# Tuning a nanobody against UPF0250 protein Kkor_0335

The target is UPF0250 protein Kkor_0335 from Kangiellaceae. Its binding site combines a helix face, strand residues and loops near both ends of the chain.

Target sequence: MTQNYDRDELWQFPCEICFKVMAVNRDGIDMEVAEVVNRHAPNDYSPASKLSRDGNYVSLSFMVVVETKEQVDAMYREVFTVEGVKMTL

Starting nanobody, numbered sequentially along the chain: EVQLLESGGGEVQPGGSLRLSCAASGFTSDYYVMSWYRQAPGKQREWVSTINFLGDTFYAESVKGRFTISRDNAKNTLYLQMSSLRAEDTAVYYCAKQRIGSSLEPDDVDSWGQGTLVTVKP

The predicted pose of the binder on its target:
């Protein structure tokens, strides 16, 4: 499986990506974001989470195996339907 | 080889405007993230703004409402429109290329430009 950081013109699917989301630190945010991830890349992914210095925000990181560009685009678009999601990278 | 070449820096009065450009070459990825960072004398390099591969834009709180990031994919060029400039915006501004899933930490940036100086004079 090929990391995508060295492939600037094409992704080589299937591949593993780091899907990282910055969100407000509220109860259930991790589960709601995970639901979006698992809907688009069906599995039981759980995030690694890290709080901001002041505790008001959380970074949620998923190592996700994706099969298509459509899965990636959909995941990036739909995660913003979760209340409190502020940023993707 | 990847090259990022910033331009548009200069001296400006408080309240003024500048537009920074970053000409990018050596890559043609739809899946890279492009960002602006800045570094004031004696301070750490700090994140300013990001545009992701889908065109979503994000801003540091200190610049929100005053700065606008954009890009022209046909010219492979990233822009930062700065307005309502303040003395605390004085810094060297850097164009940055990042992988999907990277953090905002400068150590996670894949490639840097050489920087362009913005000075907001009192």
């Amino acid at each position: 499986m090929t990391q995508n950081y060295d492939r600037d013109e094409l992704w080589q699917f299937p591949c593993e990506i780091c899907f990282k989301v910055m969100a407000v630190n509220r109860d259930g945010i991790d589960m709601e974001v995970a639901e979006v991830v698992n809907r688009h890349a069906p599995n039981d992914y759980s995030p690694a989470s890290k709080l901001s210095r002041d505790g008001n925000y959380v970074s949620l990181s998923f190592m996700v195996v994706v099969e298509t560009k459509e899965q990636v685009d959909a995941m990036y678009r739909e995660v913003f339907t979760v209340e409190g999601v502020k940023m993707t990278l | 080889e990847v090259q990022l070449l910033e331009s548009g820096g200069g001296e400006v009065q408080p309240g003024g405007s500048l537009r920074l450009s970053c000409a990018a070459s050596g890559f043609t990825s739809d899946y890279y993230v492009m960002s602006w960072y800045r570094q004031a004398p004696g301070k750490q390099r700090e994140w300013v703004s990001t545009i992701n591969f889908l065109g979503d834009t994000f801003y540091a709180e200190s610049v929100k409402g005053r700065f606008t990031i954009s890009r022209d994919n046909a010219k492979n060029t990233l822009y930062l429109q700065m307005s309502s400039l303040r003395a605390e915006d004085t810094a060297v501004y850097y164009c940055a290329k990042q992988r999907i899933g990277s953090s905002l930490e400068p150590d996670d940036v894949d490639s840097w430009g050489q920087g362009t100086l913005v000075t907001v004079k009192p």

The target's helix presents Lys69, Val72, Asp73, Tyr76, Arg77 and Phe80. Its strands supply Cys18, Lys20 and Lys86 through Thr88, and its loops add Asp8 through Trp11 and Leu89.

All structures and binding effects here are computed, with none measured at the bench. Each mutant is built on and compared with the incumbent, the best design so far.

## Tyrosine 31 to asparagine, glycine 101 to leucine

The binder's Tyr31, in CDR1, rests against target Trp11 and Lys69, while Gly101, in CDR3, hydrogen-bonds backbone to backbone with target Leu89. With asparagine and leucine in their places, predicted binding is greatly reduced, and the starting design stays.

No reliable pose emerges. Lost aromatic packing or crowding at the backbone pairing could be responsible.

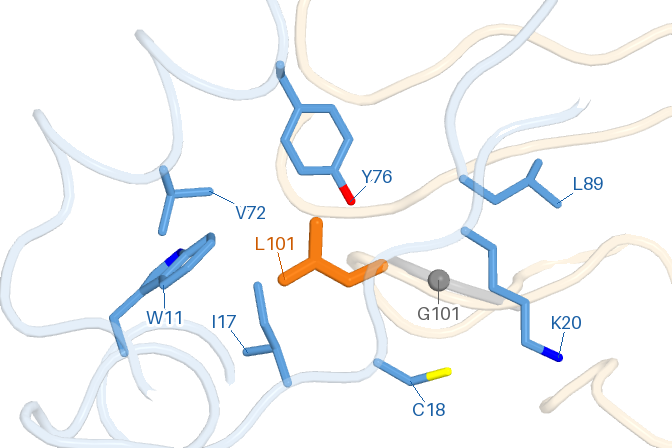
Glycine 101 to leucine, with the old residue in gray, the new in orange, and target residues including Cys18, Lys20 and Leu89 in blue. Here and below, any dashes link polar atoms that lie close in one sampled model; a bond that most other predictions lack is treated as absent in the text.

## Leucine 54 to alanine

Leu54 in CDR2 lies against Asp73, Tyr76 and Arg77 of the target helix. The alanine mutant ranks worse and is dropped.

Ala54 makes no lasting contact, probably because a methyl group cannot reach the surface that leucine covers.

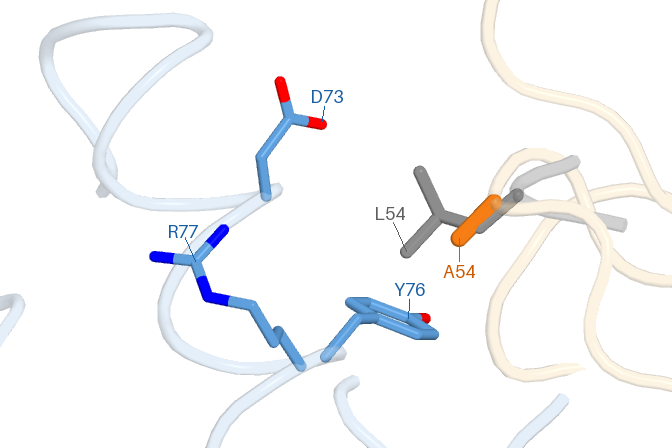
Leucine 54 to alanine, beside target Asp73, Tyr76 and Arg77.

## Phenylalanine 53 to valine, serine 102 to tyrosine

These substitutions shrink CDR2's Phe53, which meets target Tyr76, and enlarge CDR3's Ser102, which grazes target Lys20 and Leu89. The mutant underperforms badly in silico, so the incumbent holds.

It cannot be placed with confidence. Valine may leave a gap against the helix, or the new tyrosine may not fit.

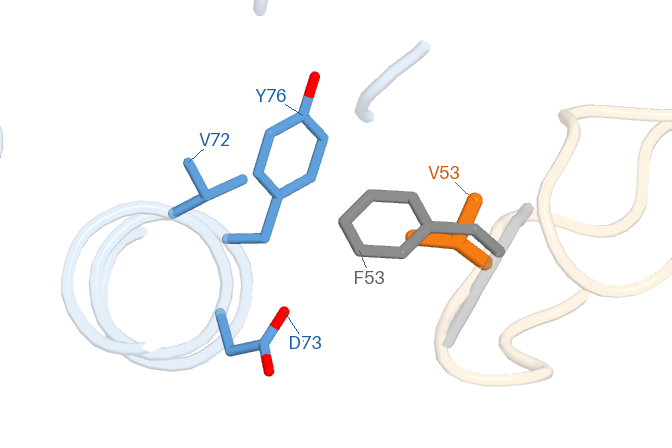
Phenylalanine 53 to valine, overlaid on the incumbent's pose near target Val72, Asp73 and Tyr76.

## Asparagine 52 to glutamate, serine 103 to glycine

Asn52 in CDR2 hydrogen-bonds to target Thr88, and Ser103 in CDR3 brushes target Lys20 and Leu89. Glutamate and glycine together are predicted to weaken binding, and neither is kept.

Glu52 loses the hydrogen bond, while Gly103 retains the light contacts. The nanobody shifts, bringing its Thr50 onto target Met87 and its Val33 off target Leu89. The missing bond is a plausible cause, though glycine may also loosen CDR3.

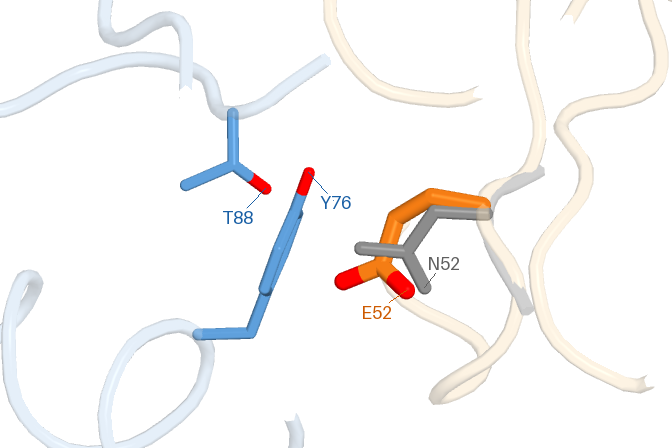
Asparagine 52 to glutamate, with target Tyr76 and Thr88.

## Arginine 99 to valine, isoleucine 100 to leucine

In CDR3, Arg99 has no persistent partner, whereas Ile100 sits against target Trp11 and Tyr76. With valine and leucine there, predicted binding is essentially unchanged, and the incumbent stays.

The pose moves, with Val99 making no stable contact and Leu100 only skimming target Trp11, Cys18, Tyr76 and Leu89. Isoleucine's exact fit appears dispensable.

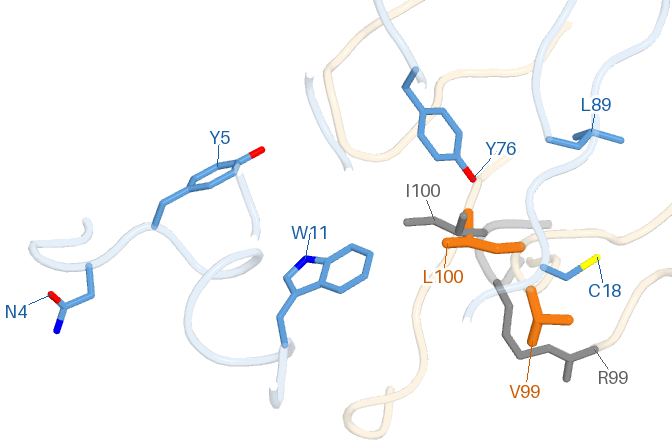
Arginine 99 to valine and isoleucine 100 to leucine, with target Trp11, Cys18, Tyr76 and Leu89.

## Isoleucine 100 to glutamate, glycine 101 to alanine

Here a charge replaces Ile100, the partner of target Trp11 and Tyr76, and a methyl is added where Gly101 pairs with target Leu89. The mutant is predicted to bind more weakly and is set aside.

In a shifted pose, Glu100 finds no steady partner. Ala101 trades the Leu89 bond for packing on target Cys18 and a backbone hydrogen bond to target Lys20, and binder Leu54 leaves target Arg77. A carboxylate probably suits the aromatic patch poorly, but the altered backbone pairing could also matter.

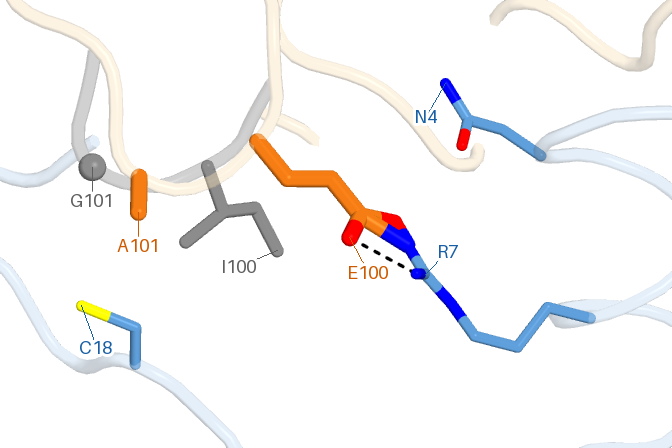
Isoleucine 100 to glutamate and glycine 101 to alanine, with the incumbent overlaid on the new pose near target Asn4, Arg7 and Cys18.

## Arginine 99 to tyrosine, serine 102 to glutamine

Tyrosine replaces the unengaged Arg99, and glutamine replaces Ser102 at the fringe of target Lys20 and Leu89. Predicted binding is improved, making this mutant the incumbent.

Tyr99 has no stable contact either, and Gln102 remains peripheral. Elsewhere, binder Ile100 gains target Ile17, and binder Val33 loses target Leu89. The benefit may come through loop shape, but the contacts single out neither substitution.

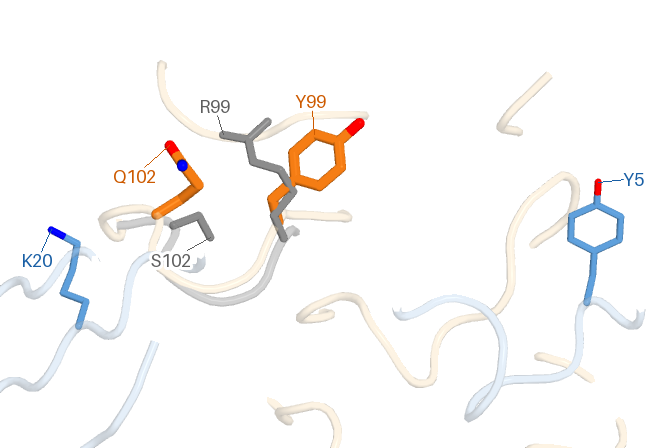
Arginine 99 to tyrosine and serine 102 to glutamine, with target Tyr5 and Lys20.

## Leucine 54 to tyrosine, phenylalanine 58 to alanine

Within CDR2, Leu54, on target Asp73, Tyr76 and Arg77, gains a ring, while Phe58, on target Phe80 and Met87, loses one. The pair ranks worse and is discarded.

Tyr54 hydrogen-bonds to Asp73 but gives up Arg77, and Ala58 reaches only Met87. As the pose shifts, that methionine exchanges binder Trp47 and Leu104 for Thr50 and Asn52. Uncovering target Phe80 may cost more than the new contacts return.

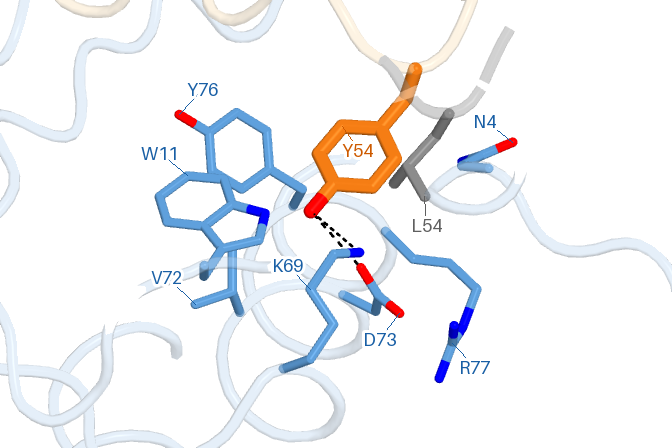
Leucine 54 to tyrosine, with target residues including Asp73, Tyr76 and Arg77.

## Phenylalanine 53 to alanine, isoleucine 100 to valine

Both substitutions trim hydrophobic side chains: Phe53 now touches target Val72 and Tyr76, and Ile100 touches target Trp11 and Ile17. Predicted binding falls sharply, leaving the incumbent in place.

There is no trustworthy pose. Too little bulk may remain to cover the target's aromatic patch.

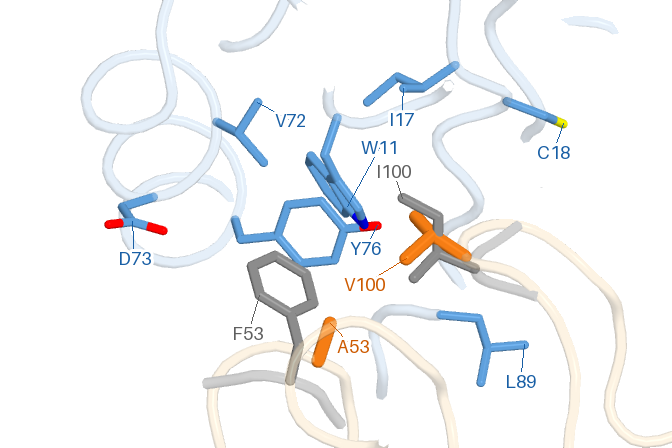
Phenylalanine 53 to alanine and isoleucine 100 to valine, with target Trp11, Ile17, Val72 and Tyr76.

## Glutamine 98 to arginine

Gln98 in CDR3 makes no consistent contact with the target. The arginine mutant outperforms the incumbent in silico and replaces it.

Arg98 just reaches target Leu89, which hardly explains the gain. Since Leu89 ends the chain shown, attraction to its terminal carboxylate is conceivable, although no salt bridge is seen.

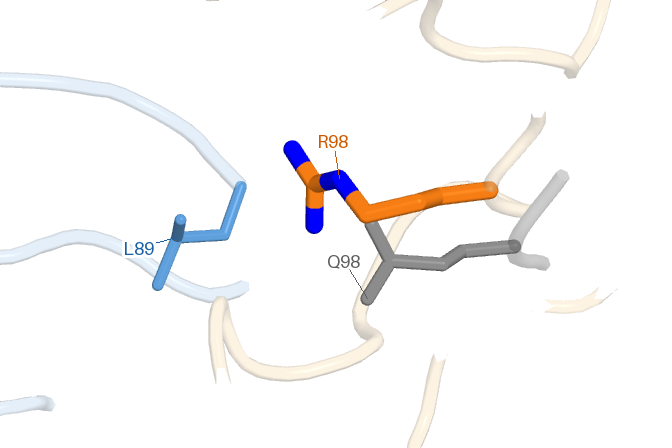
Glutamine 98 to arginine, beside target Leu89.

## Phenylalanine 58 to arginine, isoleucine 100 to leucine

Arginine replaces the ring over target Phe80 and Met87, and leucine replaces the isoleucine on target Trp11 and Ile17. This mutant ranks far worse and goes no further.

Its pose is uncertain. Leucine at 100 is tolerated in an earlier mutant, so suspicion falls on placing a charge against a hydrophobic patch, though this pair cannot prove it.

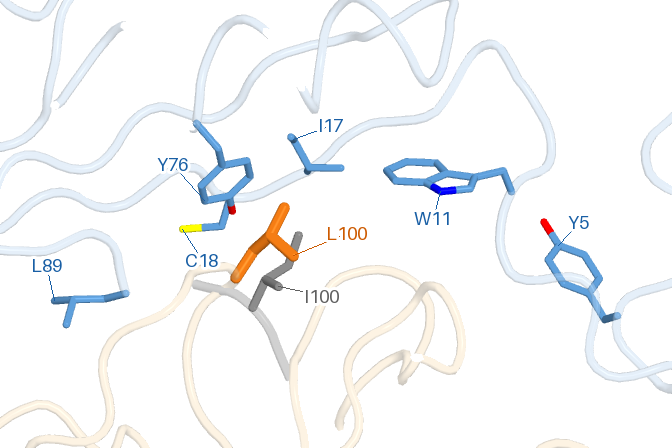
Isoleucine 100 to leucine, with target residues including Trp11, Ile17 and Tyr76.

## Phenylalanine 58 to methionine

This substitution offers target Phe80 and Met87 a flexible hydrophobic chain in place of Phe58's ring. The mutant is predicted to bind much more weakly, so phenylalanine stays.

Met58 keeps Met87 but loses Phe80, and binder Phe53 slips off target Val72. New CDR1 contacts, including hydrogen bonds to target Asp8 and Asp73, do not compensate. Spanning this patch seems to take a broad ring as well as hydrophobicity.

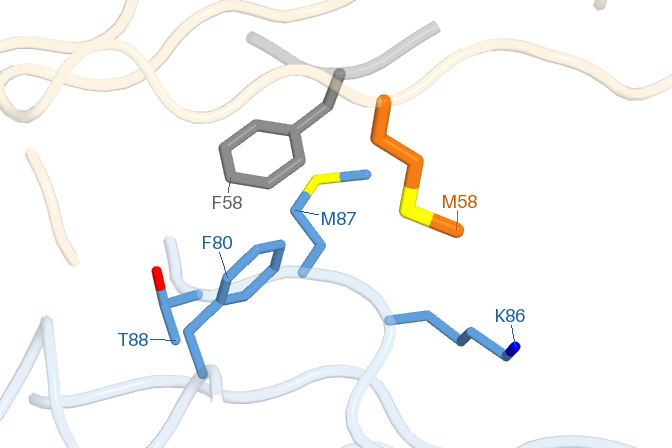
Phenylalanine 58 to methionine, with target Phe80, Lys86, Met87 and Thr88.

## Aspartate 56 to glutamate, glycine 101 to alanine

CDR2's Asp56, initially salt-bridged to target Arg77, only brushes target Phe80 in the incumbent, while Gly101 still pairs with target Leu89. Adding a carbon to each greatly reduces predicted binding, and both substitutions are dropped.

No dependable pose is found. Alanine may disturb the backbone pairing, but the earlier Ala101 mutant retains a pose, so glutamate or the changed background probably contributes.

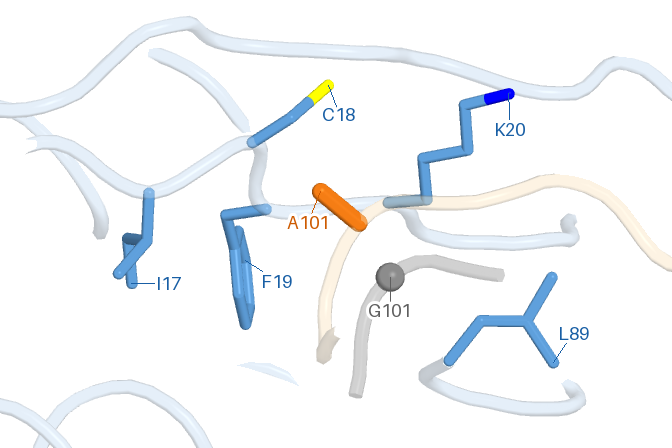
Glycine 101 to alanine, with target residues including Cys18, Lys20 and Leu89.

## Isoleucine 100 to proline, glutamine 102 to serine

Proline replaces Ile100 on target Trp11 and Ile17, and Gln102, lightly touching target Leu89, reverts to serine. The pair is predicted to strengthen binding and is carried forward.

The pose adjusts so that Pro100 lies against target Leu10 and Trp11, while Ser102 stays peripheral. Binder Tyr31 gains a backbone hydrogen bond to Trp11 and binder Tyr32 meets Leu10, although binder Leu104 leaves target Met87. Proline may stiffen CDR3 in a shape suited to this target loop, but its effect is not isolated from the reversion.

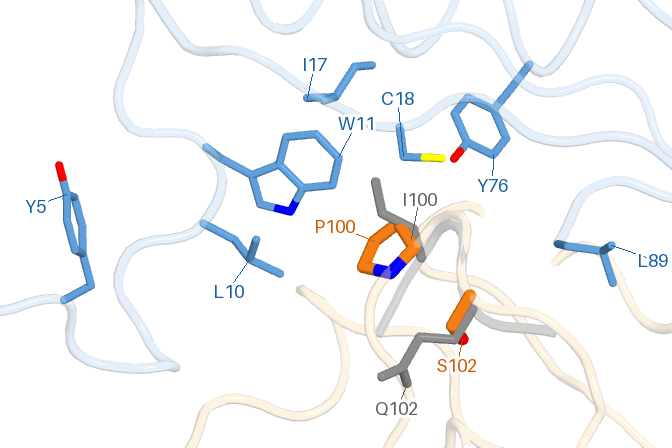
Isoleucine 100 to proline and glutamine 102 to serine, with target Leu10, Trp11, Ile17 and Leu89.

## Phenylalanine 53 to tryptophan, phenylalanine 58 to leucine

Phe53 now nestles among target Trp11, Lys69, Val72 and Tyr76, and Phe58 still spans target Phe80 and Met87. With tryptophan and leucine, the mutant ranks far worse, and the incumbent stands.

The complex has no convincing arrangement. Tryptophan could overfill one site, leucine could underfill the other, or both.

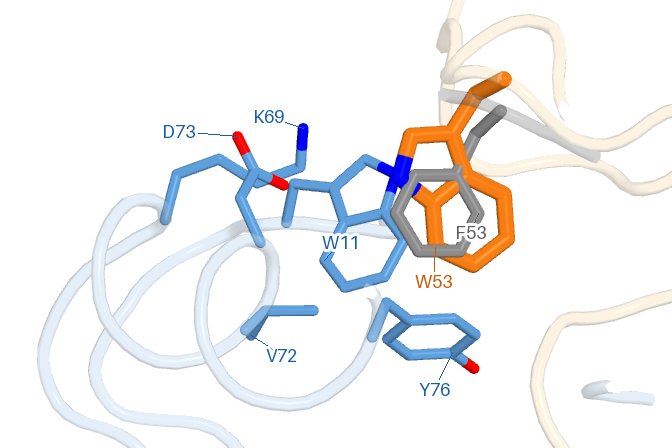
Phenylalanine 53 to tryptophan, overlaid on the incumbent's pose among target Trp11, Lys69, Val72 and Tyr76.

## Tyrosine 31 to phenylalanine

This substitution removes only the hydroxyl of Tyr31, which leans on target Trp11 and makes a backbone hydrogen bond with it. Predicted binding drops steeply, so tyrosine is retained.

The mutant cannot be positioned reliably. The contacts do not clearly explain so large a loss, though the result suggests a polar role for the hydroxyl.

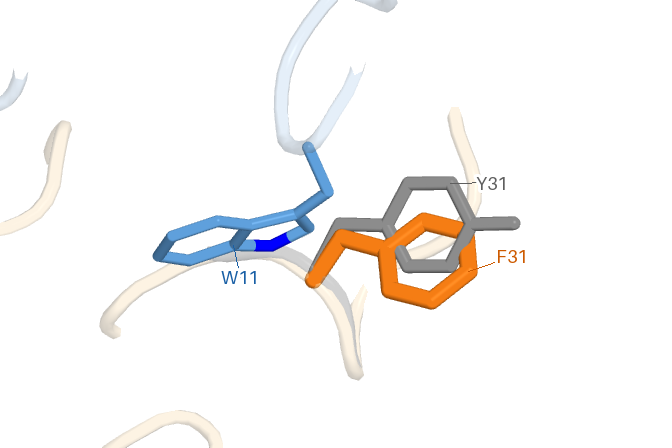
Tyrosine 31 to phenylalanine, overlaid on the incumbent's pose beside target Trp11.

## The resulting design

The best design overall is: EVQLLESGGGEVQPGGSLRLSCAASGFTSDYYVMSWYRQAPGKQREWVSTINFLGDTFYAESVKGRFTISRDNAKNTLYLQMSSLRAEDTAVYYCAKRYPGSSLEPDDVDSWGQGTLVTVKP

It carries glutamine 98 to arginine, arginine 99 to tyrosine and isoleucine 100 to proline, and ranks far better than the start. In its confidently predicted interface, Tyr99 joins Pro100 against target Leu10.

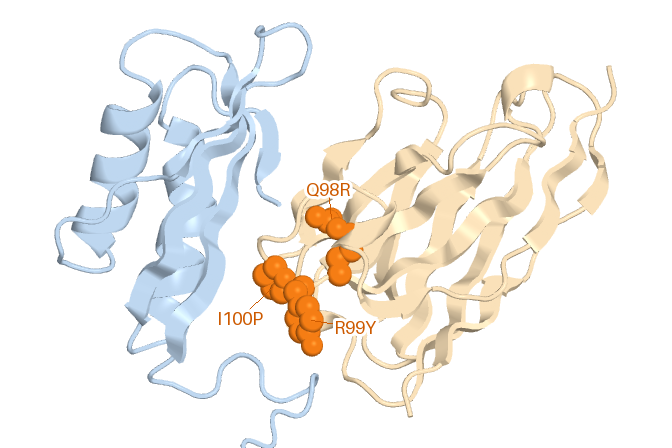
The whole final complex, with the target in pale blue, the binder in pale orange and the side chains changed from the start as orange spheres.

## What this target wants from a binder

The predictions favor closely fitted hydrophobic side chains in CDR2: Phe53 between target Trp11 and the helix, Leu54 along that helix, and Phe58 across target Phe80 and Met87. Single substitutions support positions 54 and 58, while the evidence for 53 comes from pairs. Short polar residues complete this face, with Asn52 hydrogen-bonded to target Thr88 and Asp56 salt-bridged to target Arg77.

In CDR1 the predictions favor Tyr31, hydroxyl included. In CDR3 they favor Arg98, then Tyr99 and Pro100 against the target's N-terminal loop, and Gly101 for backbone pairing with target Leu89. Of these CDR3 choices, only Arg98 is tested alone.

They argue against shortening binder Leu54, removing the ring at 58 or dropping the hydroxyl at 31. Less certainly, since these changes come in pairs, they also disfavor resizing Phe53, adding a side chain at 101, and placing glutamate at 52, 56 or 100.